Scientist: The target is preprotein translocase subunit SecD, from Pseudomonadota: MWRSGFVVGLLVVAGCSGPPPAPQGEWSCISDDGRLFVDVAYVGDGMKRGTARMTQSDGALDFDVQMTFQGIWALKADKLTESMTVEIVSAIANGAPMPVENQAVLRNGFGAEQVATVKVTGPDAMALINDVYGLSCTRA

The starting nanobody, numbered sequentially along its chain, is: QVQLVESGGGLVQAGGSLRLSCAASGFTLRFKVVAWYRQAPGKEREWVAAIFILINLTKYADSVKGRFTISRDNAKNTVYLQMNSLKPEDTAVYYCYVNSSGDYWGQGTQVTVSA

Backbone model:
Amino acid sequence: MWRSGFVVGLLVVAGCSGPPPAPQGEWSCISDDGRLFVDVAYVGDGMKRGTARMTQSDGALDFDVQMTFQGIWALKADKLTESMTVEIVSAIANGAPMPVENQAVLRNGFGAEQVATVKVTGPDAMALINDVYGLSCTRA
Amino acid sequence: QVQLVESGGGLVQAGGSLRLSCAASGFTLRFKVVAWYRQAPGKEREWVAAIFILINLTKYADSVKGRFTISRDNAKNTVYLQMNSLKPEDTAVYYCYVNSSGDYWGQGTQVTVSA
């Protein structure tokens, strides 16, 4: 069973069963500004699903939005293209229900097609980065 | 490099209007909350207004409600503060602020309202 030097070059190809390569799997993610929390599953058939919470409570402009989503993803090289349908579970702004027009903009904003770069940052860690935000993710 | 640049300040008589701009470079404001603060001589910096750009959700300090309007232009990556019915008490340096992996402040623009 000696082929170790070869196997180092083939870590991706010939190894034992391990977690699927990023972005596949289940992840808990947080945005760079700490306001967006995402639990996401990227399934091998190109489906994604999960939950997200977007929250701020600094007193100036407060909101708490909880969402579920399901959608599609595809990876080409390190570019992840994804889109999804978003359902709002709850949406509070400044102590009151968020106006429906704001909720509609939020659904469309998160659901629209986006492209992110997948950066593997550790065996159970990745970052999803585009020109608008970055998510730091850890396998769940 | 992330930068916020305010403009549009100046001298105006009481009852007049000004429009301040906050232009961002080095990052996109769309998913950010942008706030305006002001500081009068000898006073603490105080919050004036804020906008969550993505959904156009806004909030105002009581002292400016009905007189000031915060708005956005995503194509220009810019936030505006329209200030109407200005009072001498609105005299201050006005700053825009974004929290995005850190605290980012502009250098400020002076607004002076004469009686």

Colleague: All structures and binding effects here are computed predictions, and none has been measured.

Scientist: What does V to Y at position 33, in CDR1, do?

Colleague: Predicted affinity falls. Valine touches the target's L61 and F63. Tyrosine keeps L61 and hydrogen bonds to the target's D58, but loses F63. Compact hydrophobic contact seems worth more here than the new bond. The starting sequence remains the template.

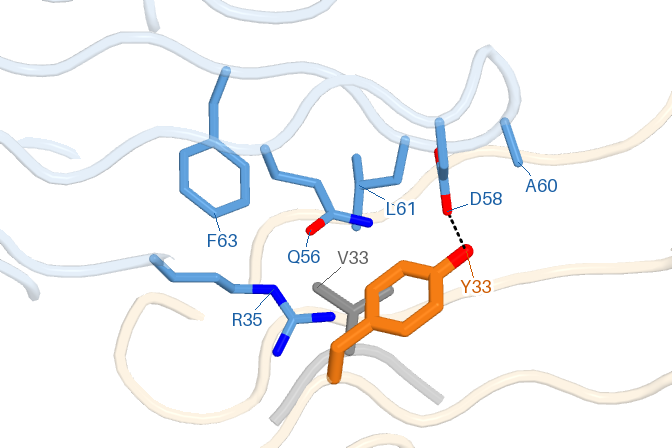
V to Y at position 33 near the target's D58, L61 and F63, with the old side chain gray, the new one orange and target residues blue. In every panel, a dashed line is a polar contact in that particular model; some don't hold up in repeat predictions, and the text doesn't count them.

Scientist: And I to L at position 55, in CDR2?

Colleague: Predicted affinity holds about level. Both isomers rest against the target's M98, V105 and L106. A backbone hydrogen bond to the target's N102 goes, while the binder's L54 picks up the target's V105, perhaps an even trade. The swap isn't kept.

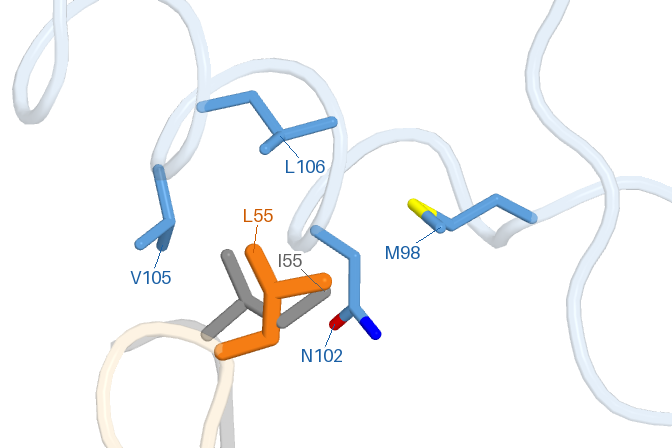
I to L at position 55, with the target's M98, N102, V105 and L106.

Scientist: Suppose we combine V to A at position 33, A to W at position 50 in CDR2, and S to Y at position 100 in CDR3.

Colleague: Predicted affinity falls sharply, and the binder can't be placed reliably. In the template, V33 and A50 both meet the target's L61, while S100 only grazes its D33. Shrinking one hydrophobic side chain and greatly enlarging another may spoil the fit around L61, but no single swap can be blamed.

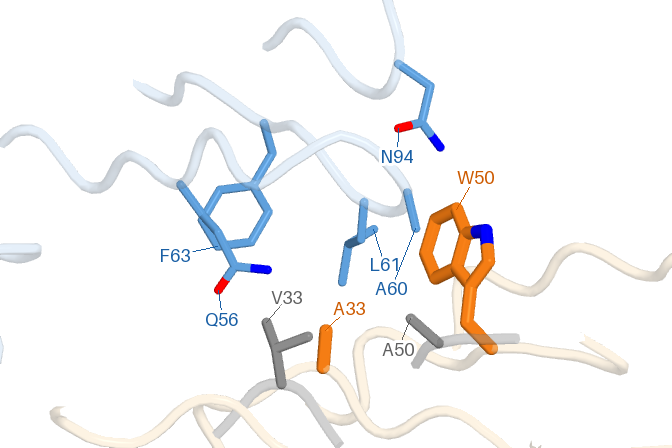
V to A at position 33 and A to W at position 50, with the target's A60, L61 and F63.

Scientist: What about T to S at position 28 in CDR1, I to L at position 55 and S to R at position 100?

Colleague: Predicted affinity rises, and this design becomes the template. Threonine hydrogen bonds to the backbone of the target's D131; serine makes a backbone-to-backbone bond there and touches V132. L55 keeps its hydrophobic partners, and R100 just brushes the target's D32, though its charge may suit that acidic loop. Since leucine alone changed little, the gain probably involves the other swaps or the combination.

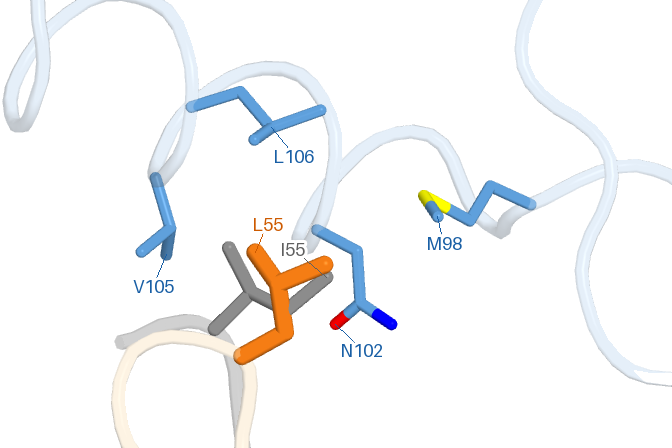
I to L at position 55, with the target's M98, N102, V105 and L106.

Scientist: How does N to R at position 99, in CDR3, fare?

Colleague: It raises predicted affinity and is carried forward. The contacts don't explain why. Both residues hydrogen bond to the backbone of the target's D33, but arginine loses the snug contact with that residue and lies near the target's like-charged R35. Longer-range attraction to the acidic D32 and D33 is one possibility.

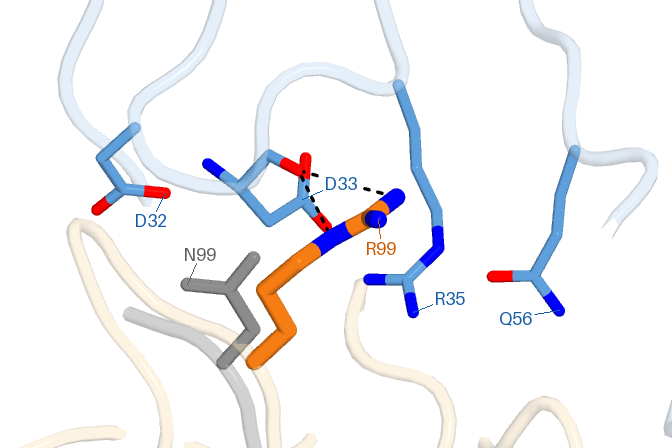
N to R at position 99, with the target's D32, D33 and R35.

Scientist: Then R to W at position 99?

Colleague: Predicted affinity falls steeply, so arginine stays. Tryptophan keeps the bond to the target's D33 backbone and even lies against that residue, so the contacts offer no clear reason. A bulky, neutral ring may be a poor match for this charged loop.

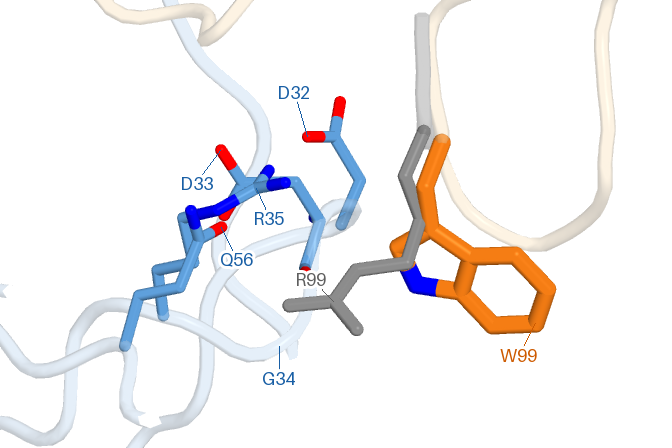
R to W at position 99, with the target's D32, D33 and R35.

Scientist: Take R to Y at position 30 in CDR1, with L to Y at position 55 and L to F at position 57 in CDR2.

Colleague: Here predicted affinity falls, and the template stands. Y30 still touches the target's V132, and Y55 keeps all of leucine's partners. F57 adds the target's F63 and N94 to L61 and A93, while the binder's L54 shifts from the target's V105 to L106. The rings may fit less comfortably despite touching more, though their effects can't be separated.

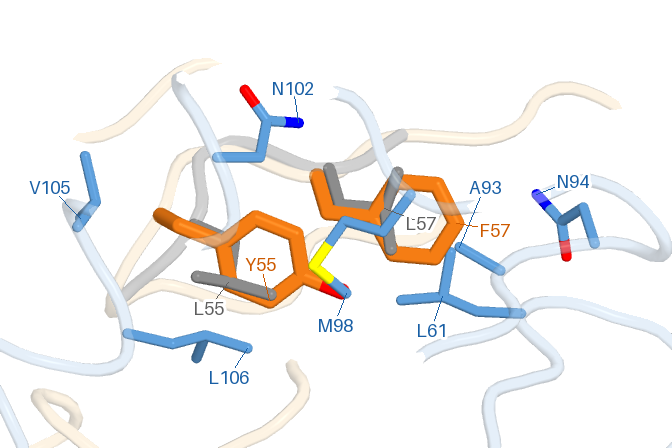
L to Y at position 55 and L to F at position 57, with the target's L61, A93, M98 and L106.

Scientist: What happens with F to M at position 31, in CDR1?

Colleague: Predicted affinity hardly moves. Phenylalanine covers the target's G109, F110 and V132, and methionine gives up only G109. A flexible hydrophobic chain apparently serves about as well as a ring. The template keeps phenylalanine.

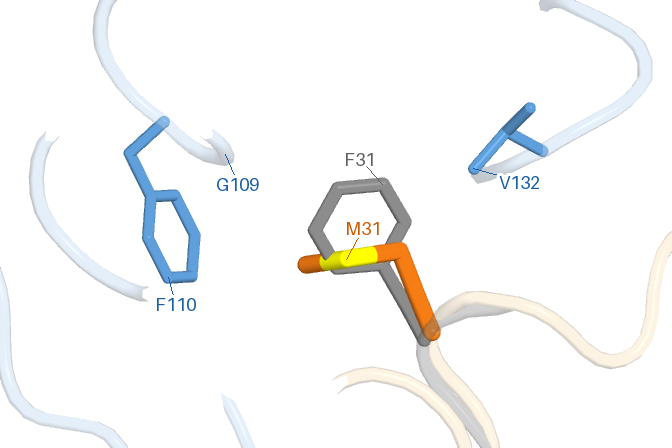
F to M at position 31, with the target's G109, F110 and V132.

Scientist: Within CDR2, consider F to M at position 52, L to E at position 57 and K to Y at position 59.

Colleague: There is a large fall in predicted affinity, and no dependable model of the complex. In the template, F52 meets the target's M54 and F63, L57 meets L61 and A93, and K59 lies along A60 and L61 while bonding to the G59 backbone. A charge at position 57 could be costly on such a hydrophobic surface, but that swap isn't isolated.

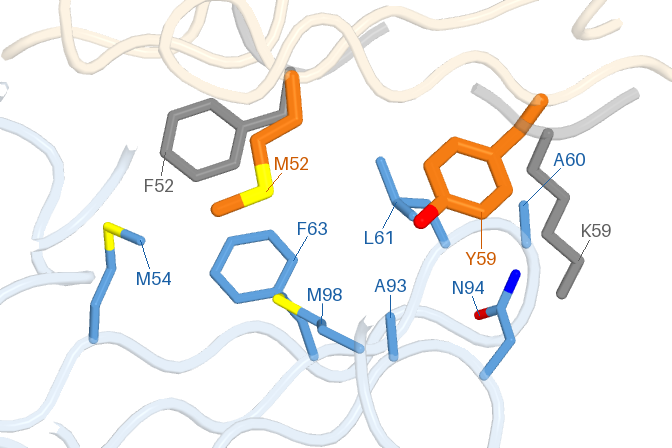
K to Y at position 59 and F to M at position 52, with the target's M54, A60, L61 and F63.

Scientist: What if we revert S to T at position 28, L to I at position 55 and R to N at position 99?

Colleague: Predicted affinity falls, so the reversions are dropped. T28 adds a hydrogen bond to the target's D131 backbone, I55 regains its backbone bond to N102, and N99 settles against D33, although the binder's F52 loses the target's F63. The extra bonds don't deliver a gain. The result agrees with the earlier preference for arginine at position 99.

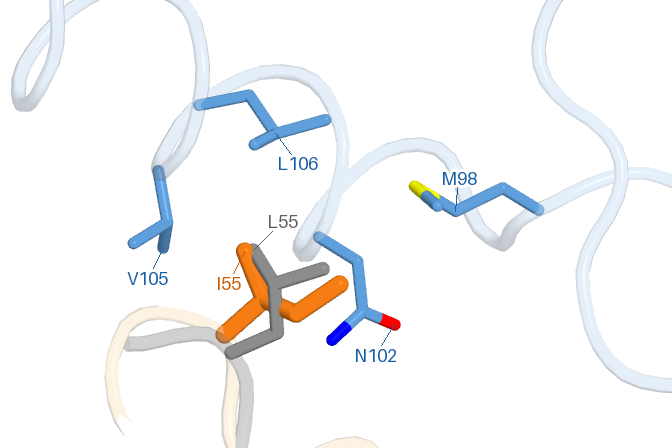
L to I at position 55, with the target's M98, N102, V105 and L106.

Scientist: And R to L at position 30?

Colleague: Predicted affinity is essentially unchanged. Arginine touches the target's V132, whereas leucine finds no lasting partner, which suggests that contact contributes little. The template stays as it is.

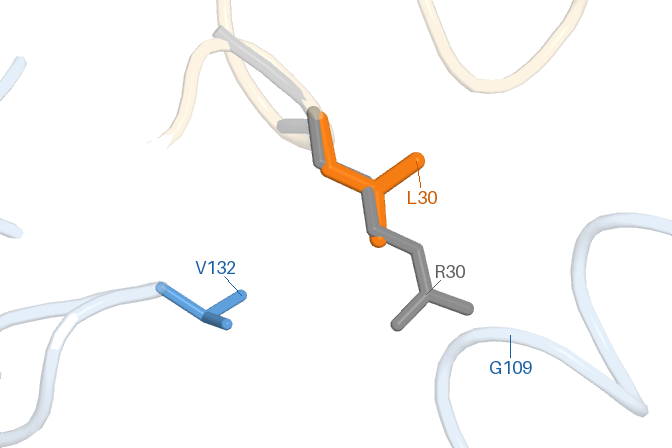
R to L at position 30, with the target's G109 and V132.

Scientist: How about F to Y at position 31, L to N at position 55 and K to R at position 59?

Colleague: Predicted affinity falls a long way, and the binder's placement becomes uncertain. Polar groups arrive where F31 meets the target's F110 and V132, and where L55 meets M98, V105 and L106. Burying them could be unfavorable, though arginine might also disturb the contact with the target's A60 and L61.

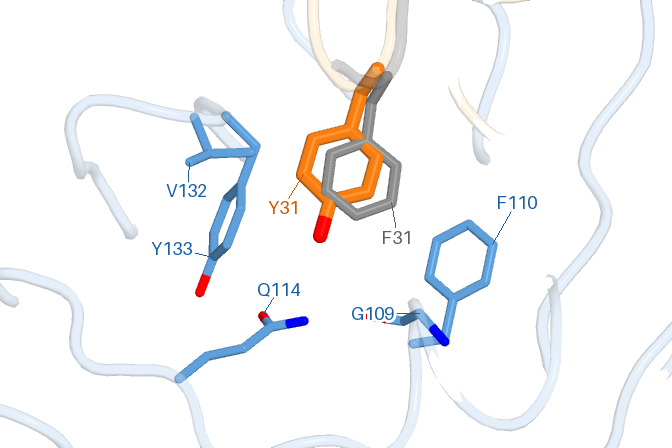
F to Y at position 31, laid onto the earlier design's pose, with the target's G109, F110 and V132.

Scientist: Try L to Q at position 54 in CDR2, with R to W at position 100 and S to H at position 101 in CDR3.

Colleague: The fall in predicted affinity is large. Leucine rests on the target's V105, which glutamine only skims. W100 is as loosely engaged as arginine was, and H101 replaces a backbone-to-backbone bond with another hydrogen bond to the target's D32. The binder's K32 also loses its salt bridge to D32, and its S28 leaves the target's D131 and V132. Weaker hydrophobic contact and lost charge pairing may both matter. The template is unchanged.

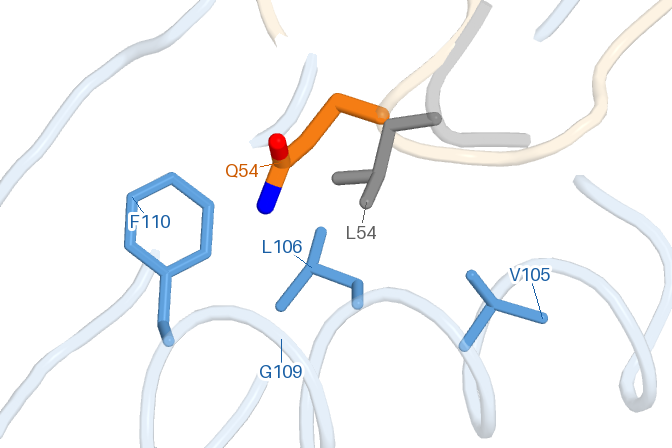
L to Q at position 54, with the target's V105, L106, G109 and F110.

Scientist: What comes of K to I at position 32 in CDR1, F to E at position 52 and R to G at position 99?

Colleague: Predicted affinity falls heavily, and none of them is kept. Isoleucine can't form lysine's salt bridge to the target's D32, and glycine loses the bond to the D33 backbone. E52 keeps the target's F63 but loses M54. Removing positive charge beside the acidic loop and putting an acid against a hydrophobic patch are both plausible causes.

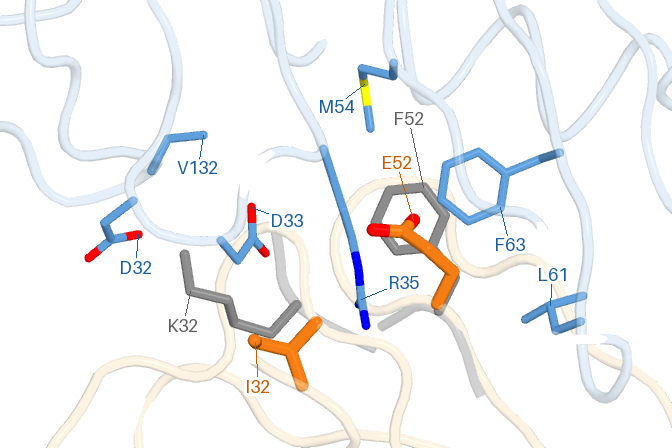
F to E at position 52 and K to I at position 32, with the target's D32, D33, M54 and F63.

Scientist: And S to T at position 28, L to V at position 55 and R to Q at position 99?

Colleague: These lower predicted affinity greatly. T28 loses the backbone bond to the target's D131, the shorter V55 no longer reaches M98, and Q99 gives up the bond to D33. The binder's K32 gains a salt bridge to the target's D33, but that seems too little to offset those losses. The template holds.

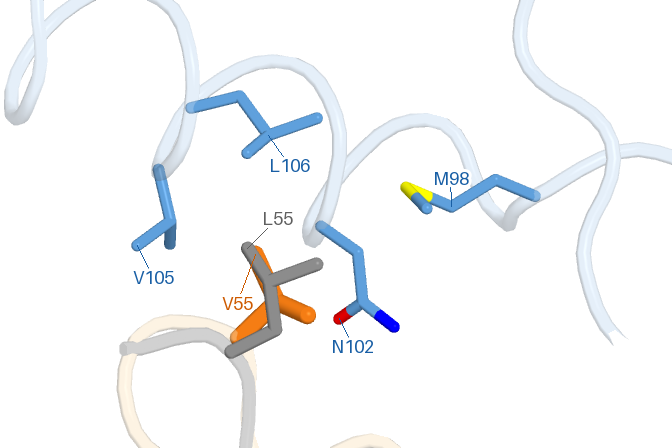
L to V at position 55, with the target's M98, N102, V105 and L106.

Scientist: What about K to R at position 32, F to S at position 52 and K to N at position 59?

Colleague: Predicted affinity rises, making this the template. R32 forms salt bridges with the target's D32 and D33 and bonds to the V132 backbone. N59 bonds to the backbone of the target's A60 instead of G59, and adds contact with N94. S52 has only a faint contact with L61, but the binder's L54 now reaches the target's M54, possibly filling in for the missing ring. Arginine's wider network is an appealing explanation, though the swaps share the credit.

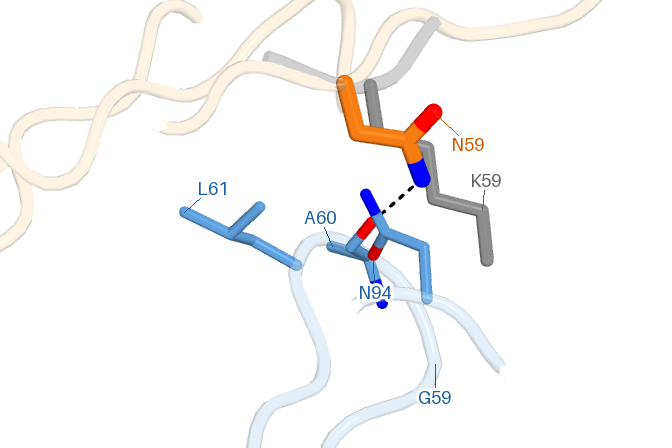
K to N at position 59, with the target's G59, A60, L61 and N94.

Scientist: Which design is best overall?

Colleague: That last one, with predicted affinity far above the start and a confidently modelled interface: QVQLVESGGGLVQAGGSLRLSCAASGFSLRFRVVAWYRQAPGKEREWVAAISILLNLTNYADSVKGRFTISRDNAKNTVYLQMNSLKPEDTAVYYCYVRRSGDYWGQGTQVTVSA

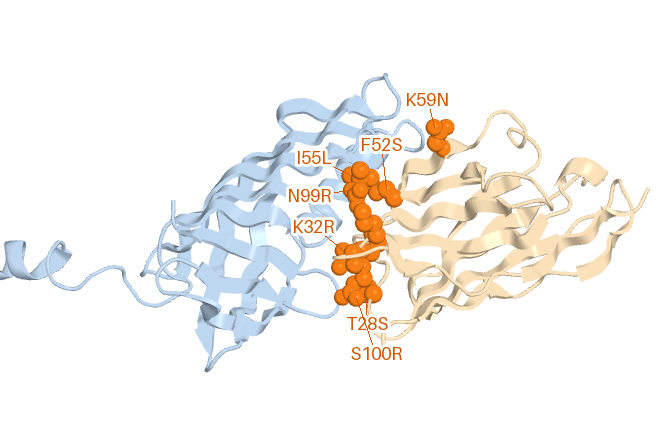
The final complex, with the target pale blue, the binder pale orange and side chains that differ from the start as orange spheres.

Scientist: So what does this target want from a binder?

Colleague: The predictions favor positive charge facing its D32 and D33, with arginine at binder positions 32 and 99, and the clearest evidence at 99. They also favor aliphatic side chains: V33, A50 and L57 around the target's L61, and leucines at 54 and 55 against its M54 and L106. Position 31 suits phenylalanine or methionine beside the target's V132. At the edges, the small polar S28 and N59 bond to the target's backbone, while position 30 appears tolerant and 52 can do without a ring.

They disfavor tyrosine at 33 and tryptophan at 99. On the weaker evidence of combined swaps, they also argue against extra bulk at 50, 55 or 57, polar or acidic residues at 54, 55 or 57, and removing positive charge near the acidic loop.